# Substitutions in a minibinder against an HxlR family regulator

A loop arginine lay at the centre of the modelled site on this target, an HxlR family transcriptional regulator from Bacteroidota. It was flanked by a second arginine and a tryptophan, and faced a helical minibinder of 79 residues. All structures and binding effects described here were inferred by computation, and none was measured.

Target sequence: MAERKTNSSNYQNQSFLENKCPLNELLYSMSRRWTTDILFCIEEGKNRFSAIREELTYITDHILSDRLKVLEKSGLISRLQFPGMPPKVTYSLTDNGVELCRLLEQLCEFSSIIYEDKTVTALTA

Starting binder: MSRAEFERLAREAHHAMDRFDESGSERDRREFERAARRFLRAARESRDPEYLEAVEKAVRRAGPREIDIMQRLVEEVFS

Co-folded model of the target and the binder:
């Protein structure tokens, strides 16, 4: 049986990877540590770098910066820069970001139905 | 234990968790487990609701590599 793309160049491999399942890509991205916490912080109004850092105790500046770049590149947040001295930078959810937060909340509710919270049980013993 | 020492243990656990999450290496896994045990034991000894809440948050923030390990360690330490 002839393979559709098993003997492809680097360019063709890049094109194939660009067309792989968008759901798996999204799920992988959301599973990275801190990512959903950052989205919810911005949704709740913690929209400056320092405010997010303060809310998410122990996150490093490097990781926070990286996660914000990924979220912006994915079209889930917008970076807004206001003129001034010093310039003020804030983040806000895009329309897609707002919808994703709604979906994530539903997933949180659903996951509590199918998984027991063993941590709470252990802490209350 | 002082609040400052608990904060140090929590920071070390989270930073070790980040390193293991990124690398997947056996060395980083061992360092993460060691740091996590110290953090969890400190919270258990205190029985302070604030420190116990810090444990719950750490478990909720565990990534795919860490979540099963964190749950096992919580059961180990708090059982």
């Amino acid at each position: 049986m002839a393979e559709r793309k098993t003997n492809s160049s680097n360019y063709q491999n890049q094109s194939f990877l660009e067309n792989k399942c968008p759901l798996n890509e999204l799920l992988y991205s959301m599973s990275r540590r801190w990512t959903t916490d950052i989205l919810f912080c911005i949704e709740e109004g913690k929209n400056r770098f320092s405010a997010i850092r303060e809310e998410l105790t122990y996150i490093t500046d490097h990781i926070l910066s990286d996660r914000l770049k990924v979220l912006e590149k994915s079209g889930l947040i917008s970076r807004l820069q206001f003129p001034g001295m010093p310039p003020k930078v804030t983040y806000s959810l895009t329309d897609n970001g707002v919808e994703l937060c709604r979906l994530l909340e539903q997933l949180c509710e659903f996951s509590s139905i199918i998984y027991e919270d063993k941590t709470v049980t252990a802490l209350t013993a | 234990m002082s609040r400052a020492e608990f904060e140090r243990l929590a920071r070390e656990a989270h930073h070790a968790m980040d390193r293991f999450d990124e690398s997947g290496s056996e060395r980083d896994r061992r360092e993460f487990e060691r740091a996590a045990r110290r953090f969890l034991r400190a919270a258990r000894e205190s029985r302070d609701p604030e420190y116990l809440e810090a444990v719950e948050k750490a478990v909720r923030r565990a990534g795919p590599r860490e979540i099963d390990i964190m749950q096992r360690l919580v059961e180990e330490v708090f059982s």

That arginine was target R33. Binder helix 1 ran past it and target Y58, while helices 3 and 4 met the target helix bearing T119, A122 and L123. Each step modified the incumbent, the best design up to that point, and was judged against it.

## Step 1: H14D/L52K/P64G/V74L

Binder H14 hydrogen-bonded to target R33 and rested against Y58. Binder L52 grazed target L123, while P64 and V74 contacted target S31 and T119, respectively.

The four substitutions were predicted to be severely damaging, and no reliable binding geometry emerged. Losing the histidine that spanned R33 and Y58 was one plausible cause, inseparable from the other changes.

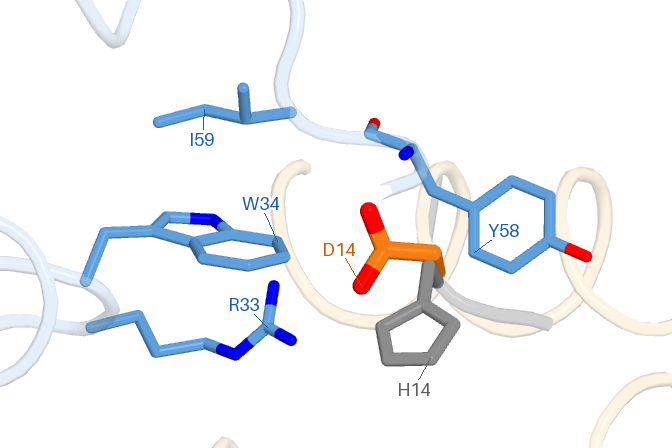
H14D overlaid on the incumbent's pose, with the old side chain in gray, the new one in orange, and target R33, W34, Y58 and I59 in blue. Dashes in these pictures mark polar contacts in a single prediction; the text goes by what most predictions agree on, which may be fewer bonds.

## Step 2: H14Y/H15D

This pair replaced binder H14, with its contacts to target R33 and Y58, and binder H15, which hydrogen-bonded to the backbone of target Y58 and touched T60.

The variant came out far behind in the prediction and could not be placed with confidence. Tyrosine may have been too bulky, or aspartate a poor partner for the target backbone.

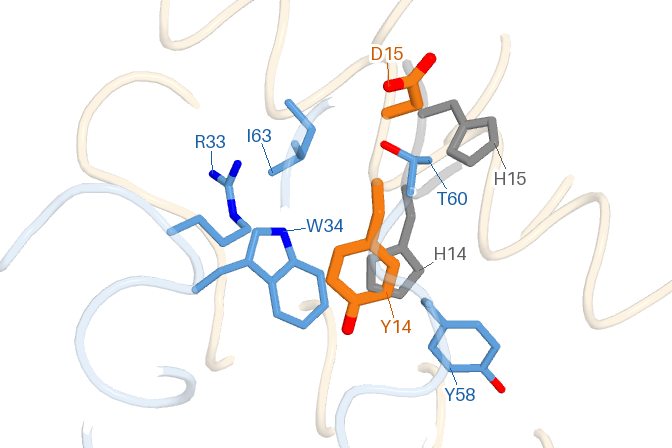
H14Y/H15D beside target R33, W34, Y58, T60 and I63.

## Step 3: V59T

V59, in binder helix 3, sat against target T119. Threonine has nearly the same shape, with a hydroxyl replacing one methyl group.

This substitution alone was expected to reduce affinity sharply, leaving no dependable model of the complex. The hydroxyl may have been buried without a hydrogen-bond partner.

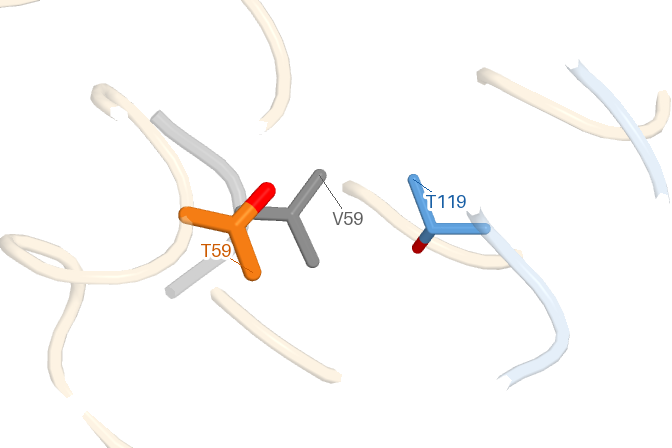
V59T overlaid on the incumbent's pose near target T119.

## Step 4: M17N/E22D

In binder helix 1, M17 lay along target R33, and E22 formed salt bridges with target R32 and R67.

The pair was predicted to destabilize the complex greatly, and its contacts were unresolved. Both side chains became shorter, so asparagine may have left R33 uncovered, or aspartate may have fallen short of the arginines.

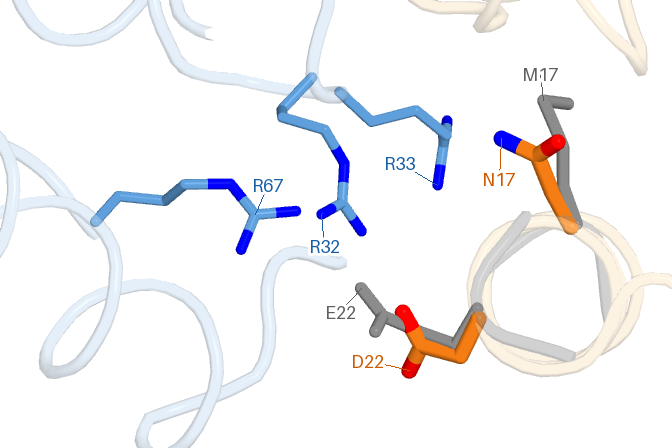
M17N/E22D superimposed on the earlier pose, with target R32, R33 and R67.

## Step 5: H15I/D18W/P64S/Q71R

Binder D18 formed a salt bridge with target R33 and a hydrogen bond to W34. Binder H15 met target Y58 and T60, P64 met target S31, and Q71 brushed target T119.

The variant fell far behind in the prediction, without a credible docked arrangement. Trading a small, paired acid for tryptophan was a likely contributor, though it was not tested alone.

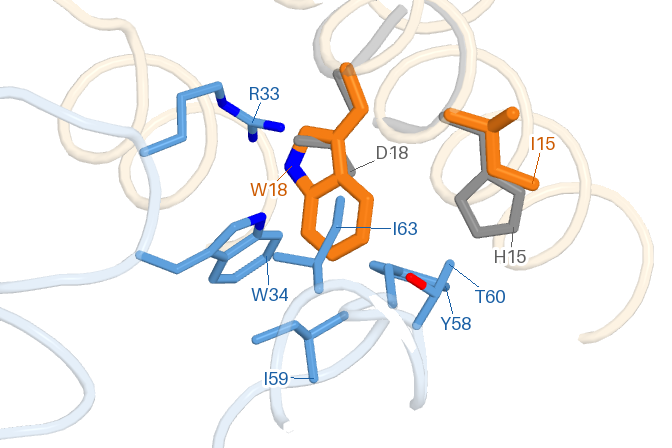
H15I/D18W laid onto the earlier pose among target R33, W34, Y58, T60 and I63.

## Step 6: E7V

E7, near the start of binder helix 1, hydrogen-bonded to target Y58.

Valine was expected to enhance affinity substantially, and this design became the incumbent. V7 nestled against Y58, and binder E56 gained a contact with target L123. A nonpolar neighbour may have suited the tyrosine ring in this background, although the contacts did not fully explain so large a gain.

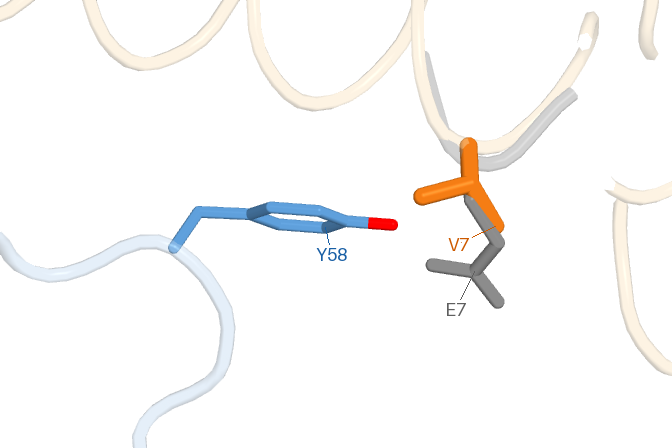
E7V next to target Y58.

## Step 7: V7E/H15L/D18A/E66S

Binder V7 and H15 both contacted target Y58, and H15 also reached T60. Binder D18 engaged target R33 and W34, while E66, in helix 4, skimmed R33.

The combination was predicted to be highly damaging and gave no trustworthy placement. It undid the previous substitution and removed polar bonds at positions 15 and 18, any of which could have contributed.

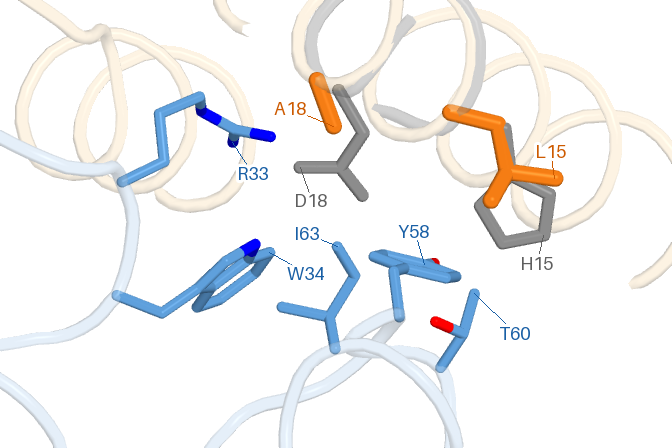
H15L/D18A overlaid on the incumbent's pose, with target R33, W34, Y58, T60 and I63.

## Step 8: E22K

This substitution reversed the charge of binder E22, the salt-bridge partner of target R32 and R67.

Lysine was predicted to destabilize the complex severely. No binding mode could be assigned, but repulsion from the two arginines was the simplest explanation.

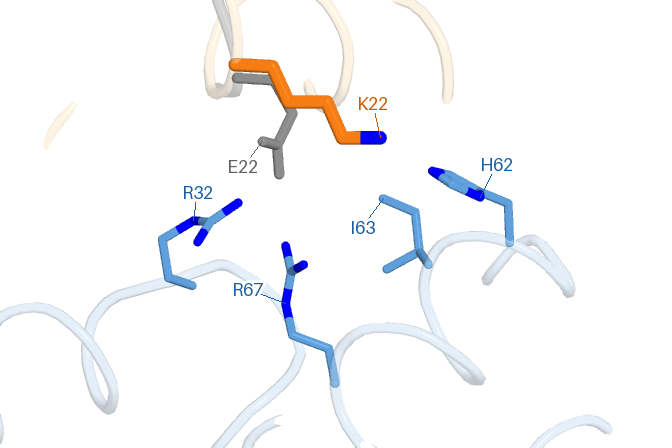
E22K superimposed on the earlier pose near target R32, H62, I63 and R67.

## Step 9: D18S/R61I/V74N/F78Y

R61, in binder helix 3, formed a salt bridge with target D37, a backbone hydrogen bond with R33 and a contact with W34. Binder D18 also engaged R33 and W34. In helix 4, V74 touched target T119, and F78 covered target A122 and L123.

These substitutions were expected to reduce affinity greatly, and the binder's position was uncertain. Removing two salt bridges may have been responsible, as may the added polarity in helix 4.

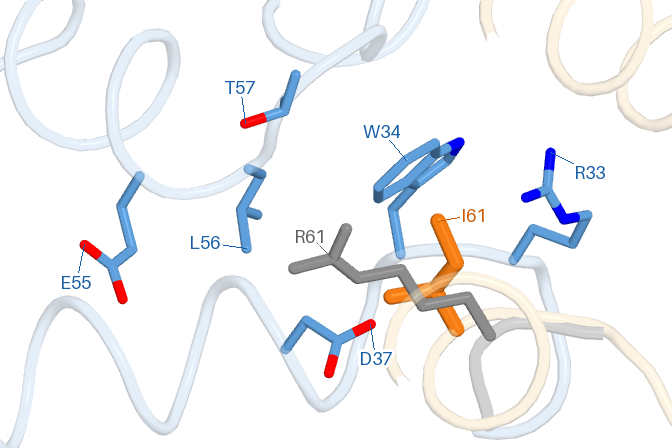
R61I laid onto the earlier pose among target R33, W34, D37, E55, L56 and T57.

## Step 10: D21W

In the incumbent, D21 of binder helix 1 rested against target R33.

Tryptophan came out far behind in the prediction, with no convincing interface. The large neutral ring probably crowded the target's arginine loop or deprived it of a complementary charge.

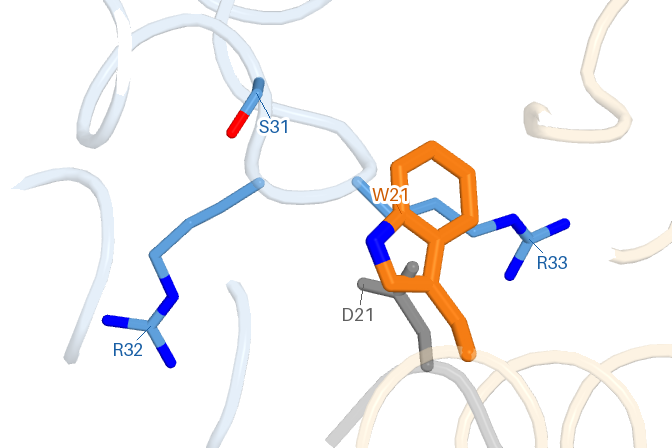
D21W beside target S31, R32 and R33.

## Step 11: F32M/R37L/D68G/Q71L

F32 and R37 lay in binder helix 2, and D68 and Q71 in helix 4. None touched the target consistently in the incumbent.

The set was predicted to be advantageous and was carried forward. Only L71 reached the target, lightly touching T119. Binder V74 lost its contact with T119, and binder E56 left target L123 and lay near the like-charged target D117. These contacts did not explain the gain, which may have arisen within the binder's own fold.

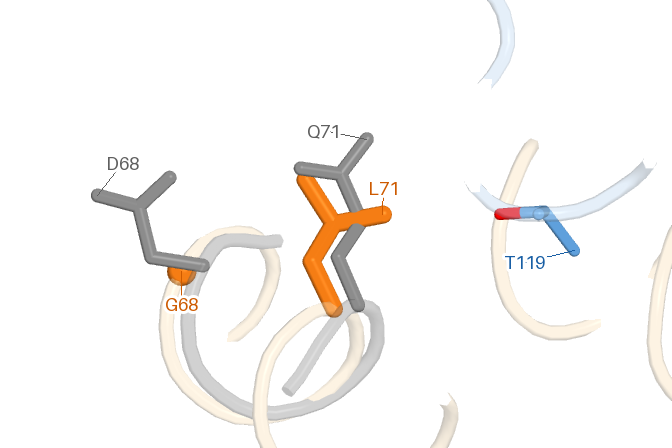
D68G/Q71L with target T119.

## Step 12: A10E/F78V

Binder A10 sat against target Y58, and binder F78 against target A122 and L123.

The pair was predicted to be tolerated, with no clear benefit, so the incumbent stayed. E10 kept the Y58 contact and added a hydrogen bond, while V78 still reached both partners. Binder R44, E56 and R61 gained packing against target L123, V120 and D37, respectively, but binder V59 lost target T119. Gains and losses may have cancelled.

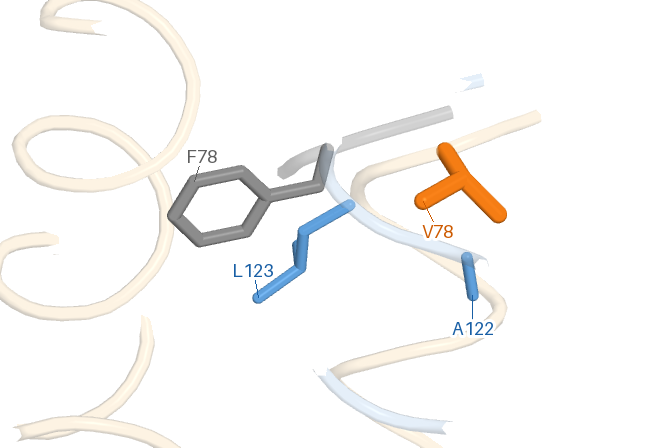
F78V against target A122 and L123.

## Step 13: V7E

Binder V7, which leaned on target Y58, was returned to its original glutamate.

The reversion came out about level in the prediction, and the incumbent kept valine. E7 made only a glancing contact with Y58. Given step 6, the value of valine seemed to depend on background, perhaps mattering less once the step 11 substitutions were present.

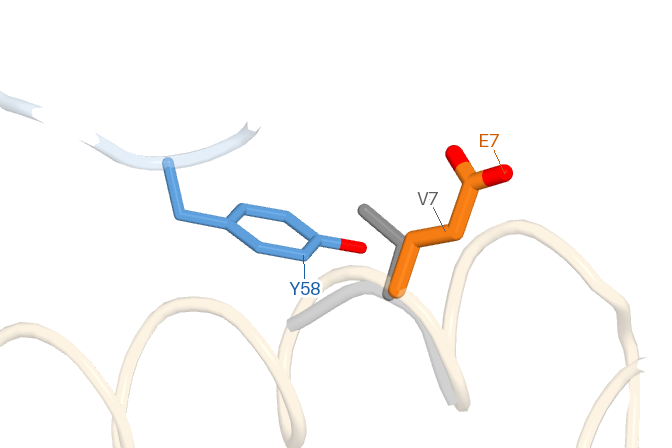
V7E next to target Y58.

## Step 14: D18L/D21Y

Binder D18 held its bonds to target R33 and W34 and now also touched I63. Binder D21 lay against target R33 and hydrogen-bonded to its backbone.

Replacing both acids was predicted to be severely damaging, and no reliable complex emerged. The larger, neutral side chains probably could not reproduce the polar network around the arginine.

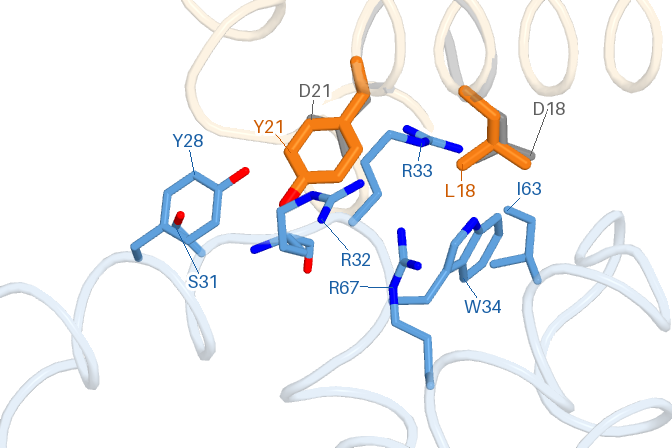
D18L/D21Y overlaid on the incumbent's pose near target R32, R33, W34, I63 and R67.

## Step 15: R44K/P64A

R44, in binder helix 2, had no persistent target contact. P64, in the loop between binder helices 3 and 4, rested on target S31.

The pair was predicted to stabilize the complex and became the incumbent. A64 formed a backbone-to-backbone hydrogen bond with S31, while K44 remained uninvolved. Binder R61 and E66 gained packing against target D37 and R33, respectively, and binder H15 lost its hydrogen bond to target Y58. Alanine has the backbone NH that proline lacks, which may have helped, although P64A was never isolated. Glycine and serine also offer that NH, but other substitutions had obscured their effects.

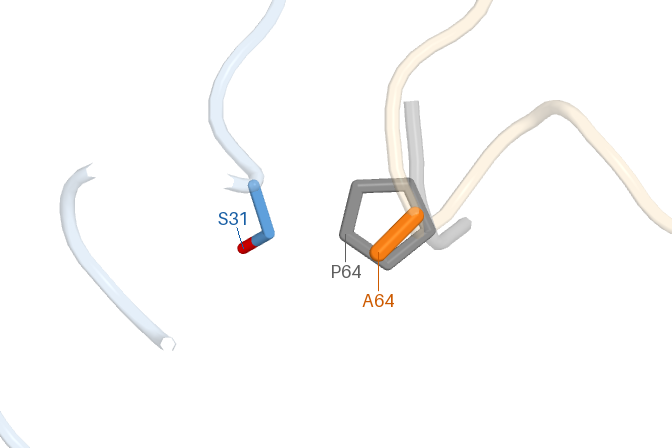
P64A beside target S31.

## Step 16: D18Q/D21Q

Binder D18 still engaged target R33, W34 and I63. Binder D21 now formed salt bridges with target R32 and R67 alongside its R33 contacts.

The two glutamines were expected to reduce affinity sharply, and no dependable pose was found. Because glutamine can still hydrogen-bond, the result suggested that charge, short reach or both mattered at one or both positions.

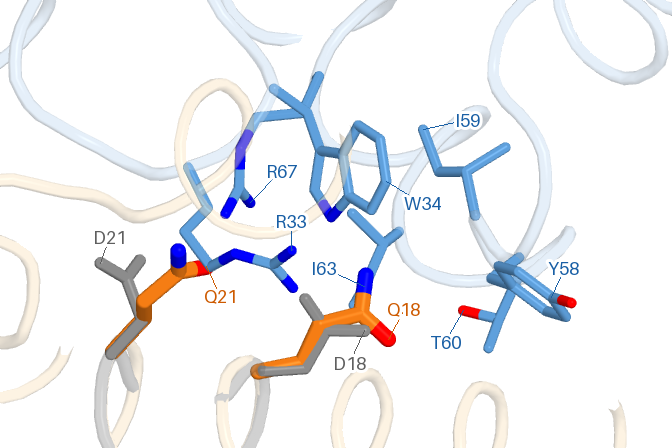
D18Q/D21Q superimposed on the earlier pose, with target R33, W34, Y58, I63 and R67.

## The resulting design: E7V/F32M/R37L/R44K/P64A/D68G/Q71L

The best design combined steps 6, 11 and 15. It came out far ahead of the start in the prediction, with a confidently modelled interface.

Final binder: MSRAEFVRLAREAHHAMDRFDESGSERDRREMERAALRFLRAAKESRDPEYLEAVEKAVRRAGAREIGIMLRLVEEVFS

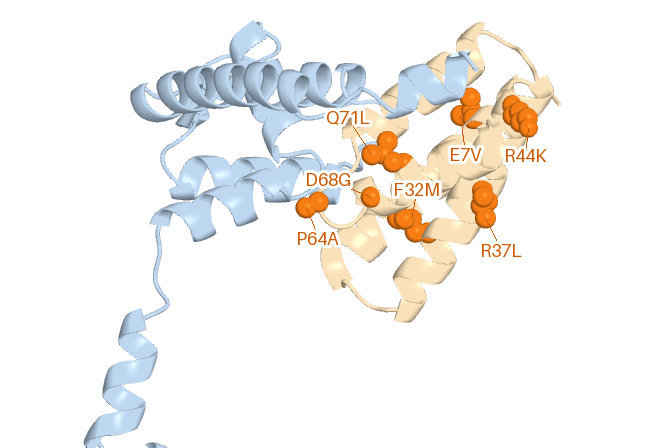
The whole final complex, with the target in pale blue, the binder in pale orange and side chains that differ from the start as orange spheres.

## What the predictions favored

Above all, the predictions favored acids facing target R32, R33 and R67: aspartate at binder positions 18 and 21, and glutamate at 22. Every variant that altered these fell far behind, although only D21W and E22K were tested alone. Binder H14, H15, M17 and R61 completed this region, with R61 pairing with target D37. The case for keeping them rested on their contacts and on combined substitutions.

Small nonpolar side chains suited binder position 59, against target T119, and position 7, against target Y58, where the benefit depended on background. Alanine at 64 accompanied a backbone bond to target S31, while positions 10 and 78 jointly accepted glutamate and valine. The clearest things to avoid, by prediction, were a positive charge at 22, a bulky aromatic at 21 and even a similarly shaped polar residue at 59.